Target, a bacterial peptidyl-prolyl cis-trans isomerase: MGIWGKAYYFVVQLEKFNQKKIVELKLKKGVKLVAETEGTGKDVQRQRCYVVAIRLTLNRGEVIKVPNKCLSHSVDQNLQVEDDGFFEHRVRIDRENLIPGIFYAVQGMRVGGYRKVVISPHLGYGERGIPGVIPQNAKLIVEIKILREAD

Starting design, a 79-residue minibinder: NLEEDTKGMGKKDRKEFISAVRELERIAKQPMTKKNKERGLELIETTFNLILLNEDKIKEKMIQKIISLLKSVARKIMQ

Folding the sequences together gives this model.
Amino acid sequence: MGIWGKAYYFVVQLEKFNQKKIVELKLKKGVKLVAETEGTGKDVQRQRCYVVAIRLTLNRGEVIKVPNKCLSHSVDQNLQVEDDGFFEHRVRIDRENLIPGIFYAVQGMRVGGYRKVVISPHLGYGERGIPGVIPQNAKLIVEIKILREAD
Amino acid sequence: NLEEDTKGMGKKDRKEFISAVRELERIAKQPMTKKNKERGLELIETTFNLILLNEDKIKEKMIQKIISLLKSVARKIMQ
């Protein structure tokens, strides 16, 4: 993403910043909605699989480049981080396959939708974090796209 | 007052936040060279992330002022 593209991204994010308080009441306490674009497809349903694109960001703007160290080994996937920081992940929408903050963040999304959320530590990696990857008591900035339903 | 309105932030975040805001104010008054565009984007991201992570610890009026500054710089970068 070039200089103009990055600037455009921030203009859009900053314009939407003050319009999010009502949506927070619809999400779990500890999951704060920063931005969203409603999808045009079917509603996301619990216990169903989707291909999602995820970008994980720490408080200094560091994008997580090693998602396999942060996500469950029970998902047998080679997660490749693209130039924009997103990786695609096939995941069942449940608490066993998603950290709690992401599980709650996708409730009410539709296929084709996008959300950017801030996840409190207790809904992420808590006091322990993940050594060398996620600091202790870290809030996470997470961007989520629901790309398509998967089998 | 930036210093007064950010007293609730942790020391490290607060120091970085104040520094970033002040540098952005300086860049906003300068020509948008490639160097200033790149630095401005870095500071916009850092500042915005710090607001997102510390929103409850910064006075609302100060947040609004800083968001306006960030938008102003980002729009100048786009011209």

The site combined a largely hydrophobic helical surface of the target, including Ile3, Trp4, Ala7, Phe10, Leu14 and Phe17, with neighbouring strands and a loop bearing Asn59 and Arg60. Binder helices 3 and 4 covered the helical surface, while helix 2 faced the loop.

All structures and binding outcomes were computer predictions, not measurements. Each variant was compared with its parent, the best design up to that point.

## Variant 1

Leu70 to Met and Met78 to Leu altered binder helix 4, where Leu70 touched target Leu14 and Met78 touched target Trp4, Ala7 and Tyr8. Predicted binding was essentially unchanged, and the parent was kept. Both new side chains retained their packing partners, although a backbone hydrogen bond to Trp4 disappeared. Similar hydrophobic groups apparently sufficed.

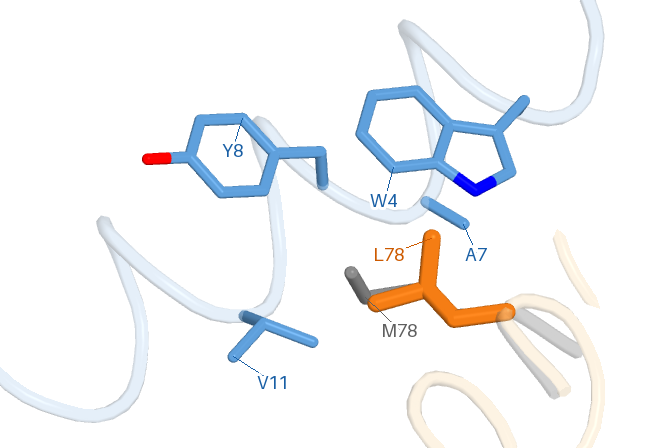
Binder Met78 (gray) to Leu (orange), with target Trp4, Ala7, Tyr8 and Val11 in blue. Each close-up shows one of several predicted models, with close polar atoms joined by dashes; only those that persist from model to model count as bonds in the text.

## Variant 2

Leu41 to His and Phe48 to Val changed binder helix 3. Leu41 had rested on target Ile3, Lys6 and Ala7, and Phe48 on target Phe10, Gln13, Leu14 and Phe17. The variant ranked far worse and could not be placed reliably. Reduced hydrophobic coverage was a plausible cause, though neither replacement was tested alone.

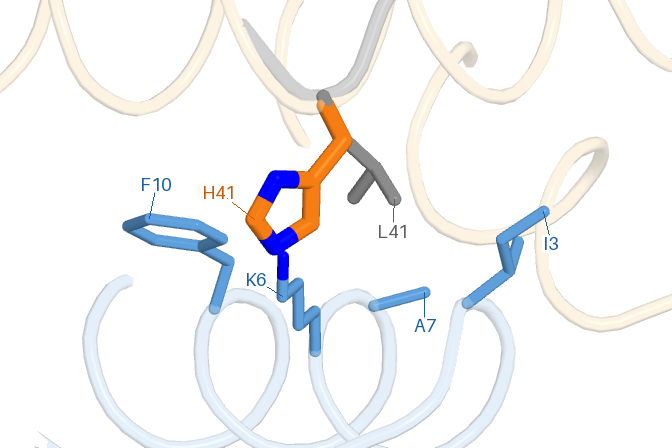
Leu41 to His, overlaid on the parent's pose beside target Ile3, Lys6, Ala7 and Phe10.

## Variant 3

Glu45 to Leu removed a charge from binder helix 3, at a residue lying against target Phe10. Predicted binding was much weaker. No dependable pose emerged, but the failure of a hydrophobic substitute suggested that the carboxylate supplied something beyond packing.

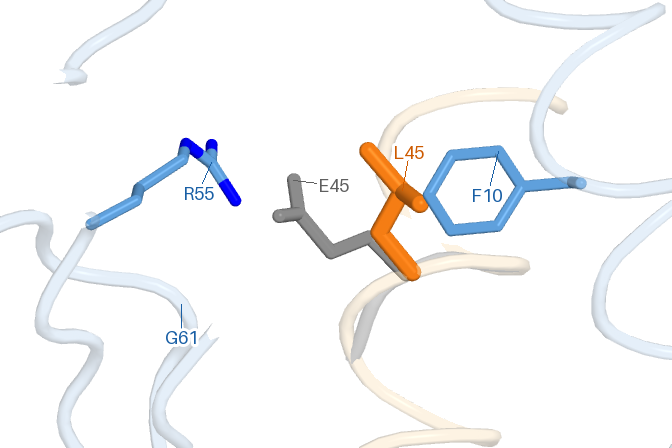
Glu45 to Leu, overlaid on the parent's pose beside target Phe10, Arg55 and Gly61.

## Variant 4

Ile44 to Val shortened another binder side chain touching target Phe10. The replacement was predicted to be harmless, but was not adopted. Valine still reached the ring, so the extra carbon seemed dispensable.

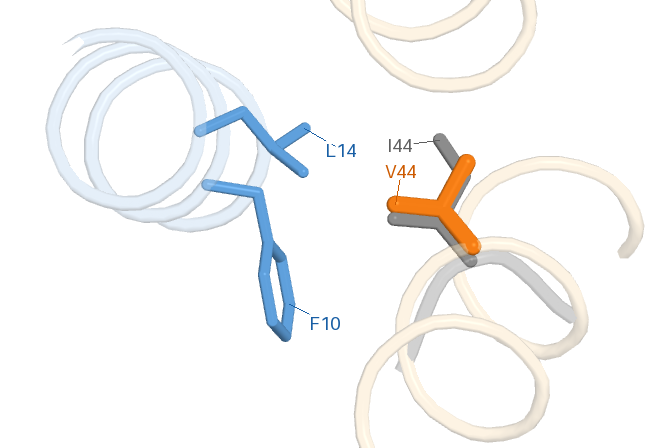
Ile44 to Val, with target Phe10 and Leu14.

## Variant 5

Glu16 to Arg reversed a charge in binder helix 2, where the glutamate lay against target Arg60 and formed a salt bridge with it. The variant ranked lower. Its placement was uncertain, but repulsion between the two arginines was a likely explanation.

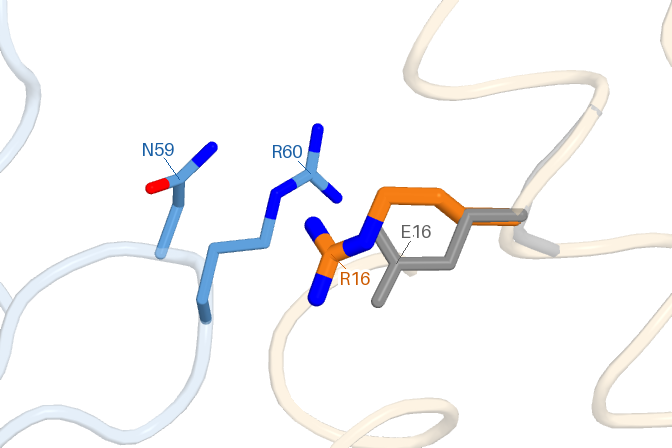
Glu16 to Arg, superimposed on the parent's pose near target Asn59 and Arg60.

## Variant 6

Phe48 to Trp enlarged the binder ring seated among target Phe10, Gln13, Leu14 and Phe17. Predicted affinity was lower. Tryptophan kept these partners except Gln13, while binder Ile63 lost contact with target Phe17. The larger ring probably disturbed the packing around it.

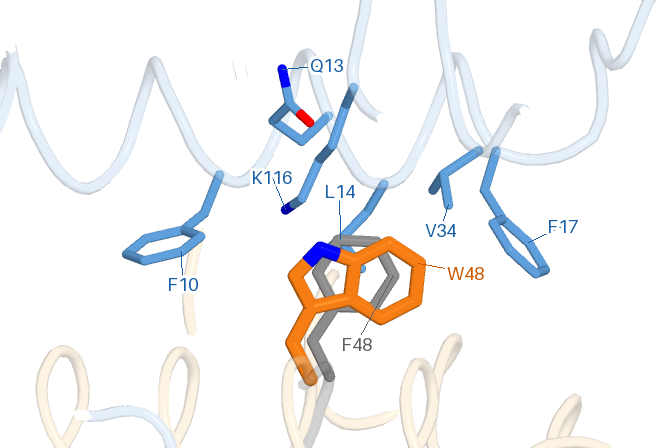
Phe48 to Trp, with target residues including Phe10, Gln13, Leu14 and Phe17.

## Variant 7

Glu38 to Met and Leu53 to Asn lay toward opposite ends of binder helix 3. Glu38 had touched target Ile3; Leu53 had met target Asn59, Lys139 and Ile141, with a backbone hydrogen bond to Lys139. The ranking hardly moved, and the parent remained. Met38 still touched Ile3, but Asn53 had no stable partner. The binder shifted, and new salt bridges from its Glu55 and Glu60 to target Lys21 may have offset the losses.

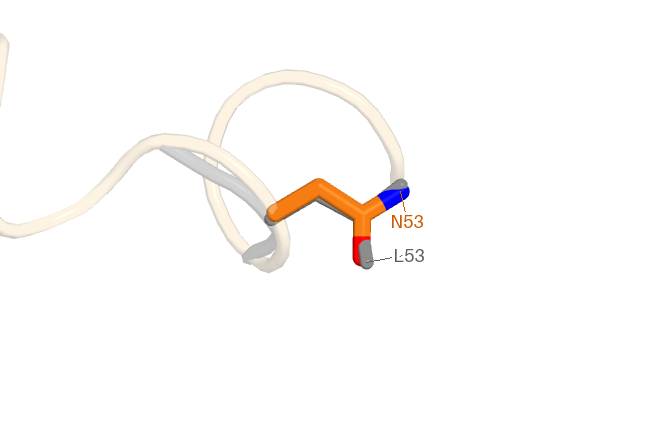
Leu53 to Asn, with the parent overlaid on the new pose and no target residue near enough to draw.

## Variant 8

Met78 to Ala truncated the binder side chain covering target Trp4, Ala7 and Tyr8. Predicted affinity stayed about level, and the parent was retained. Alanine only grazed Trp4 and Ala7, suggesting that packing at this end of helix 4 contributed little.

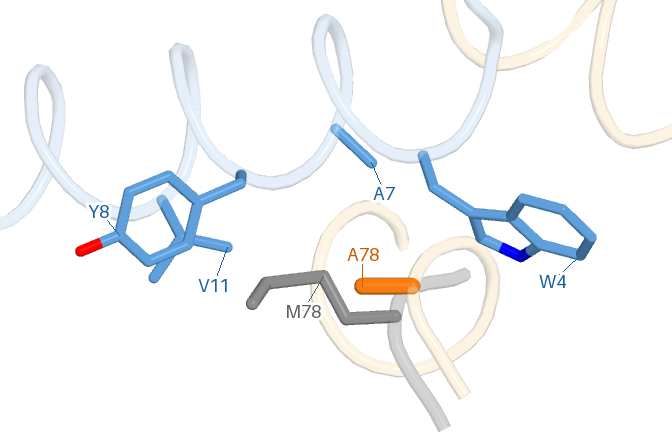
Met78 to Ala, with target Trp4, Ala7, Tyr8 and Val11.

## Variant 9

Leu50 to Gln was paired with Glu55 to Asp. Binder Leu50 had just brushed target Arg60, while Glu55, in a binder loop, touched target Phe17 and formed salt bridges with Lys20 and Lys32. The pair was predicted to be neutral and was not carried forward. Gln50 lay against Arg60 and hydrogen-bonded to the backbone of target Asn59, whereas Asp55 kept only the Lys32 bridge. Gains and losses may have cancelled.

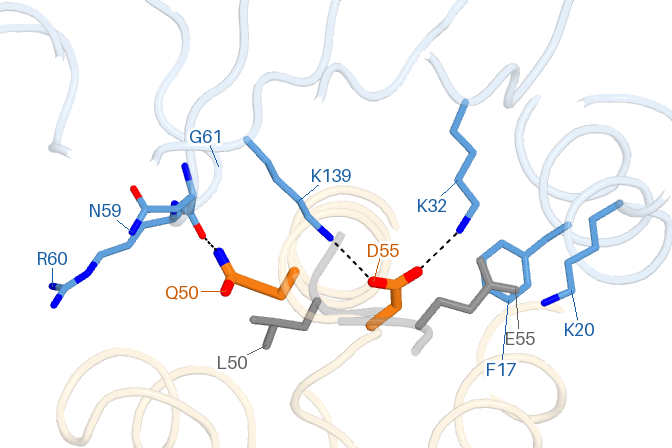
Leu50 to Gln and Glu55 to Asp, with target residues including Phe17, Lys20, Lys32, Asn59 and Arg60.

## Variant 10

Leu70 to Ser and Arg75 to Asn changed binder helix 4, where the leucine touched target Leu14 and the arginine formed a salt bridge with target Glu15. Predicted binding was weaker, with no trustworthy pose. Loss of either interaction could have contributed, as could the lower helix propensity of both new residues.

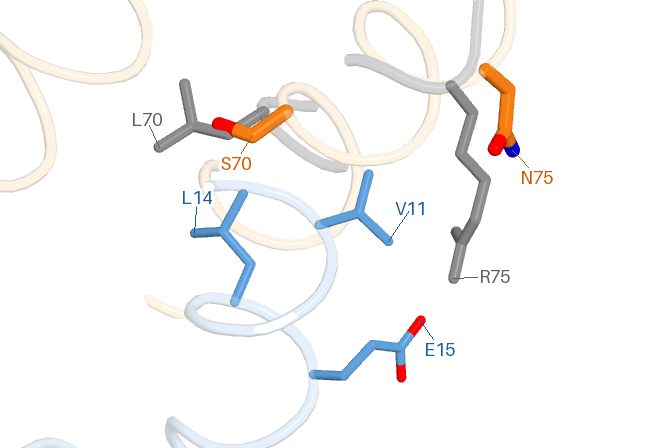
Leu70 to Ser and Arg75 to Asn, overlaid on the parent's pose beside target Val11, Leu14 and Glu15.

## Variant 11

Lys37 to Val accompanied Leu52 to Phe in binder helix 3. Lys37 had contacted target Ile3, and Leu52 target Phe17 and Val34. This combination ranked far lower and gave no reliable binding geometry. Phenylalanine may have been too bulky, or valine may have weakened the helix; the effects were not separated.

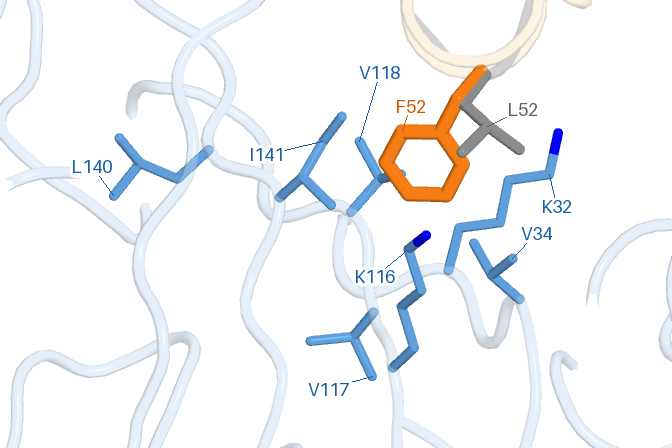
Leu52 to Phe, superimposed on the parent's pose near target residues including Val34, Lys116, Val118 and Ile141.

## Variant 12

Asp13 to Ala removed a carboxylate in binder helix 2 that formed a salt bridge with target Arg60. Predicted binding was much stronger, and the variant became the parent. Ala13 rested against Arg60, and helix 3 engaged the target further: binder Leu50 reached target Gly61, binder Leu53 reached target Leu140, and binder Asn54 hydrogen-bonded to the backbone of target Asn59. Binder Glu55 lost its bridge to target Lys32. The small, helix-favoring alanine probably allowed a closer fit around the target loop, outweighing the lost charge pairs.

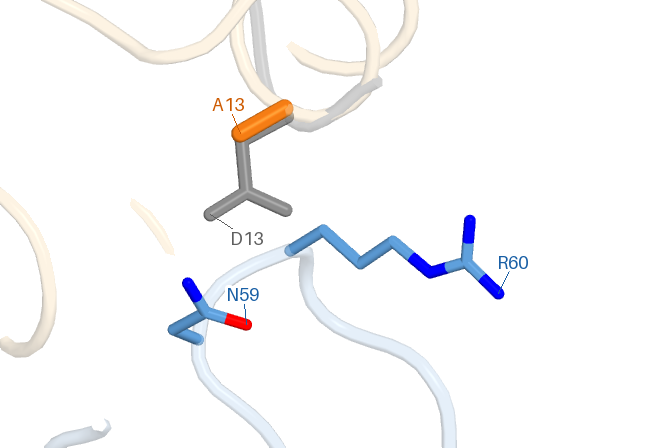
Asp13 to Ala near target Asn59 and Arg60, with the previous binder overlaid on the new pose.

## Variant 13

Glu45 to Arg reversed a binder charge. In the new parent, the glutamate touched target Phe10 and formed a salt bridge with target Arg55, close to Glu143. The replacement was predicted to be very harmful. Arginine kept the Phe10 contact but not the bridge, and binder Lys12 and Ala13 left target Arg60. Together with the leucine result, this pointed to a need for negative charge here.

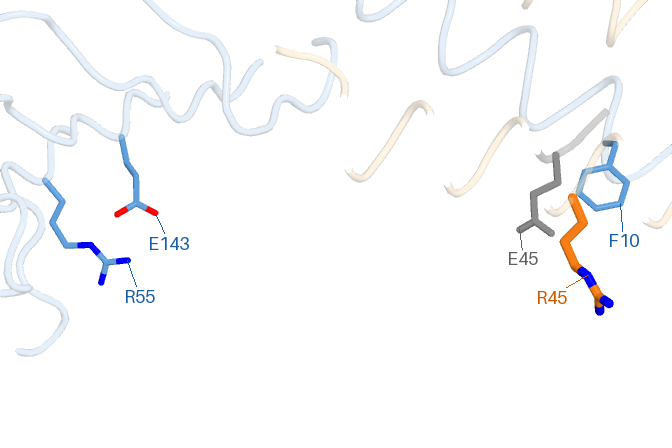
Glu45 to Arg, with target Phe10, Arg55 and Glu143.

## Variant 14

Lys71 to Tyr put a ring on binder helix 4, where lysine lay against target Leu14 and Glu15 and formed a salt bridge with the latter. Predicted affinity was far lower. Tyrosine kept both neighbours and hydrogen-bonded to Glu15, but the binder moved, and its Lys12 and Ala13 lost target Arg60. Accommodating the ring may have cost these distant contacts.

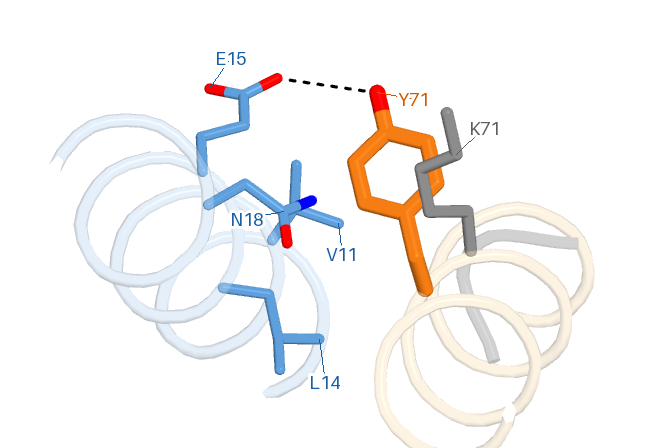
Lys71 to Tyr, with target Val11, Leu14, Glu15 and Asn18.

## Variant 15

Gly8 to Pro was combined with Lys71 to Asn. Gly8, in a binder loop, had no persistent target contact, while Lys71 touched target Leu14 and paired with Glu15. The variant ranked higher and became the parent. Pro8 likewise found no stable partner, and Asn71 only skimmed target Val11 and Leu14, so these contacts did not explain the gain. Proline may have stiffened the loop, or a smaller residue 71 may have eased the fit, but neither was tested alone.

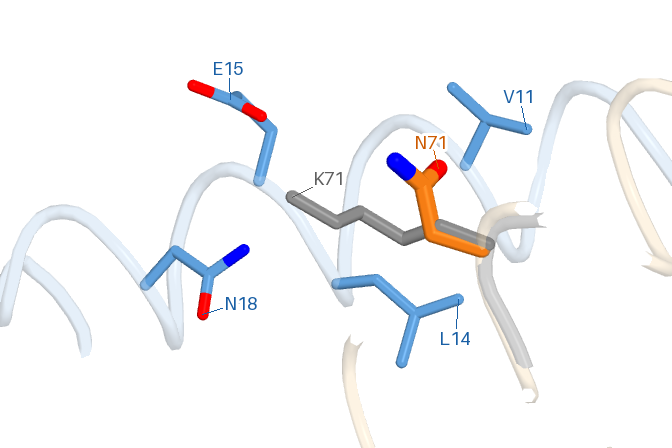
Lys71 to Asn, with target Val11, Leu14, Glu15 and Asn18.

## Variant 16

Glu45 to Gly removed the binder side chain that lay on target Phe10 and paired with target Arg55. The variant ranked much worse. Glycine scarcely reached Phe10, binder Asn49 lost a hydrogen bond to target Lys116, and binder Ala13 and Leu50 parted from target Arg60. The missing carboxylate was again the likely cause, perhaps compounded by a more flexible helix.

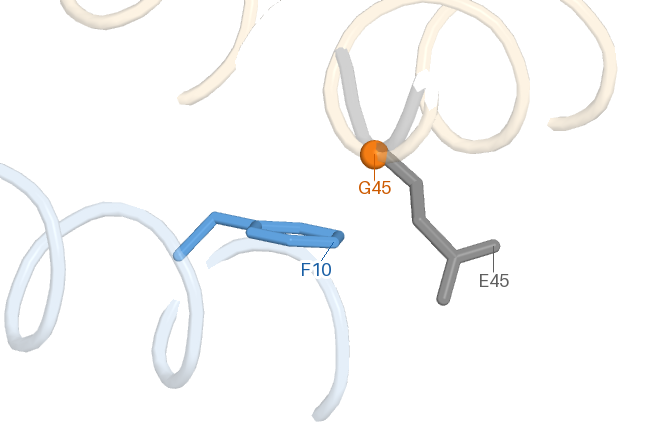
Glu45 to Gly beside target Phe10, with the parent overlaid on the new pose.

## Final design

The best design carried Gly8 to Pro, Asp13 to Ala and Lys71 to Asn, and its predicted binding was far stronger than that of the starting design.

Final sequence: NLEEDTKPMGKKARKEFISAVRELERIAKQPMTKKNKERGLELIETTFNLILLNEDKIKEKMIQKIISLLNSVARKIMQ

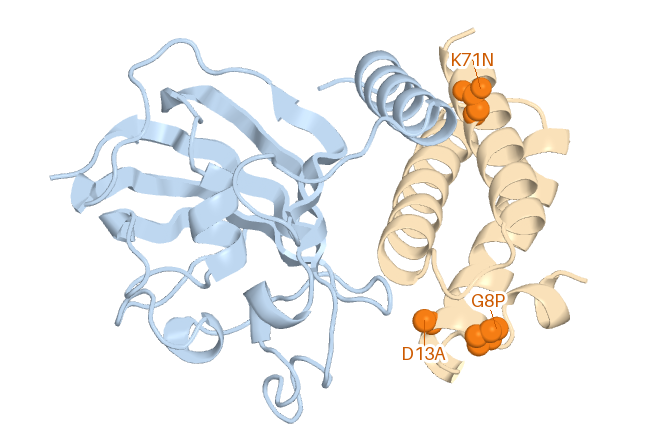
The whole final complex, with the target pale blue, the binder pale orange and side chains differing from the start as orange spheres.

The predictions favored a hydrophobic binder face along the target's helical surface, built from Leu41, Phe48, Leu52 and Leu70. Phenylalanine suited position 48 better than tryptophan. Evidence for the others came from paired replacements, which argued only tentatively against polar residues at 41 and 70 or a ring at 52. Positions 44 and 78 tolerated smaller hydrophobic side chains.

Elsewhere on the binder, the predictions favored glutamate at 45, facing target Arg55, and a small neutral residue at 13, against target Arg60. Position 71 accepted a compact polar residue, at least alongside Pro8, and did not appear to need its salt bridge. The changes to avoid, by these predictions, were loss of the acid at 45, a positive charge at 16, and added bulk at 48 or 71.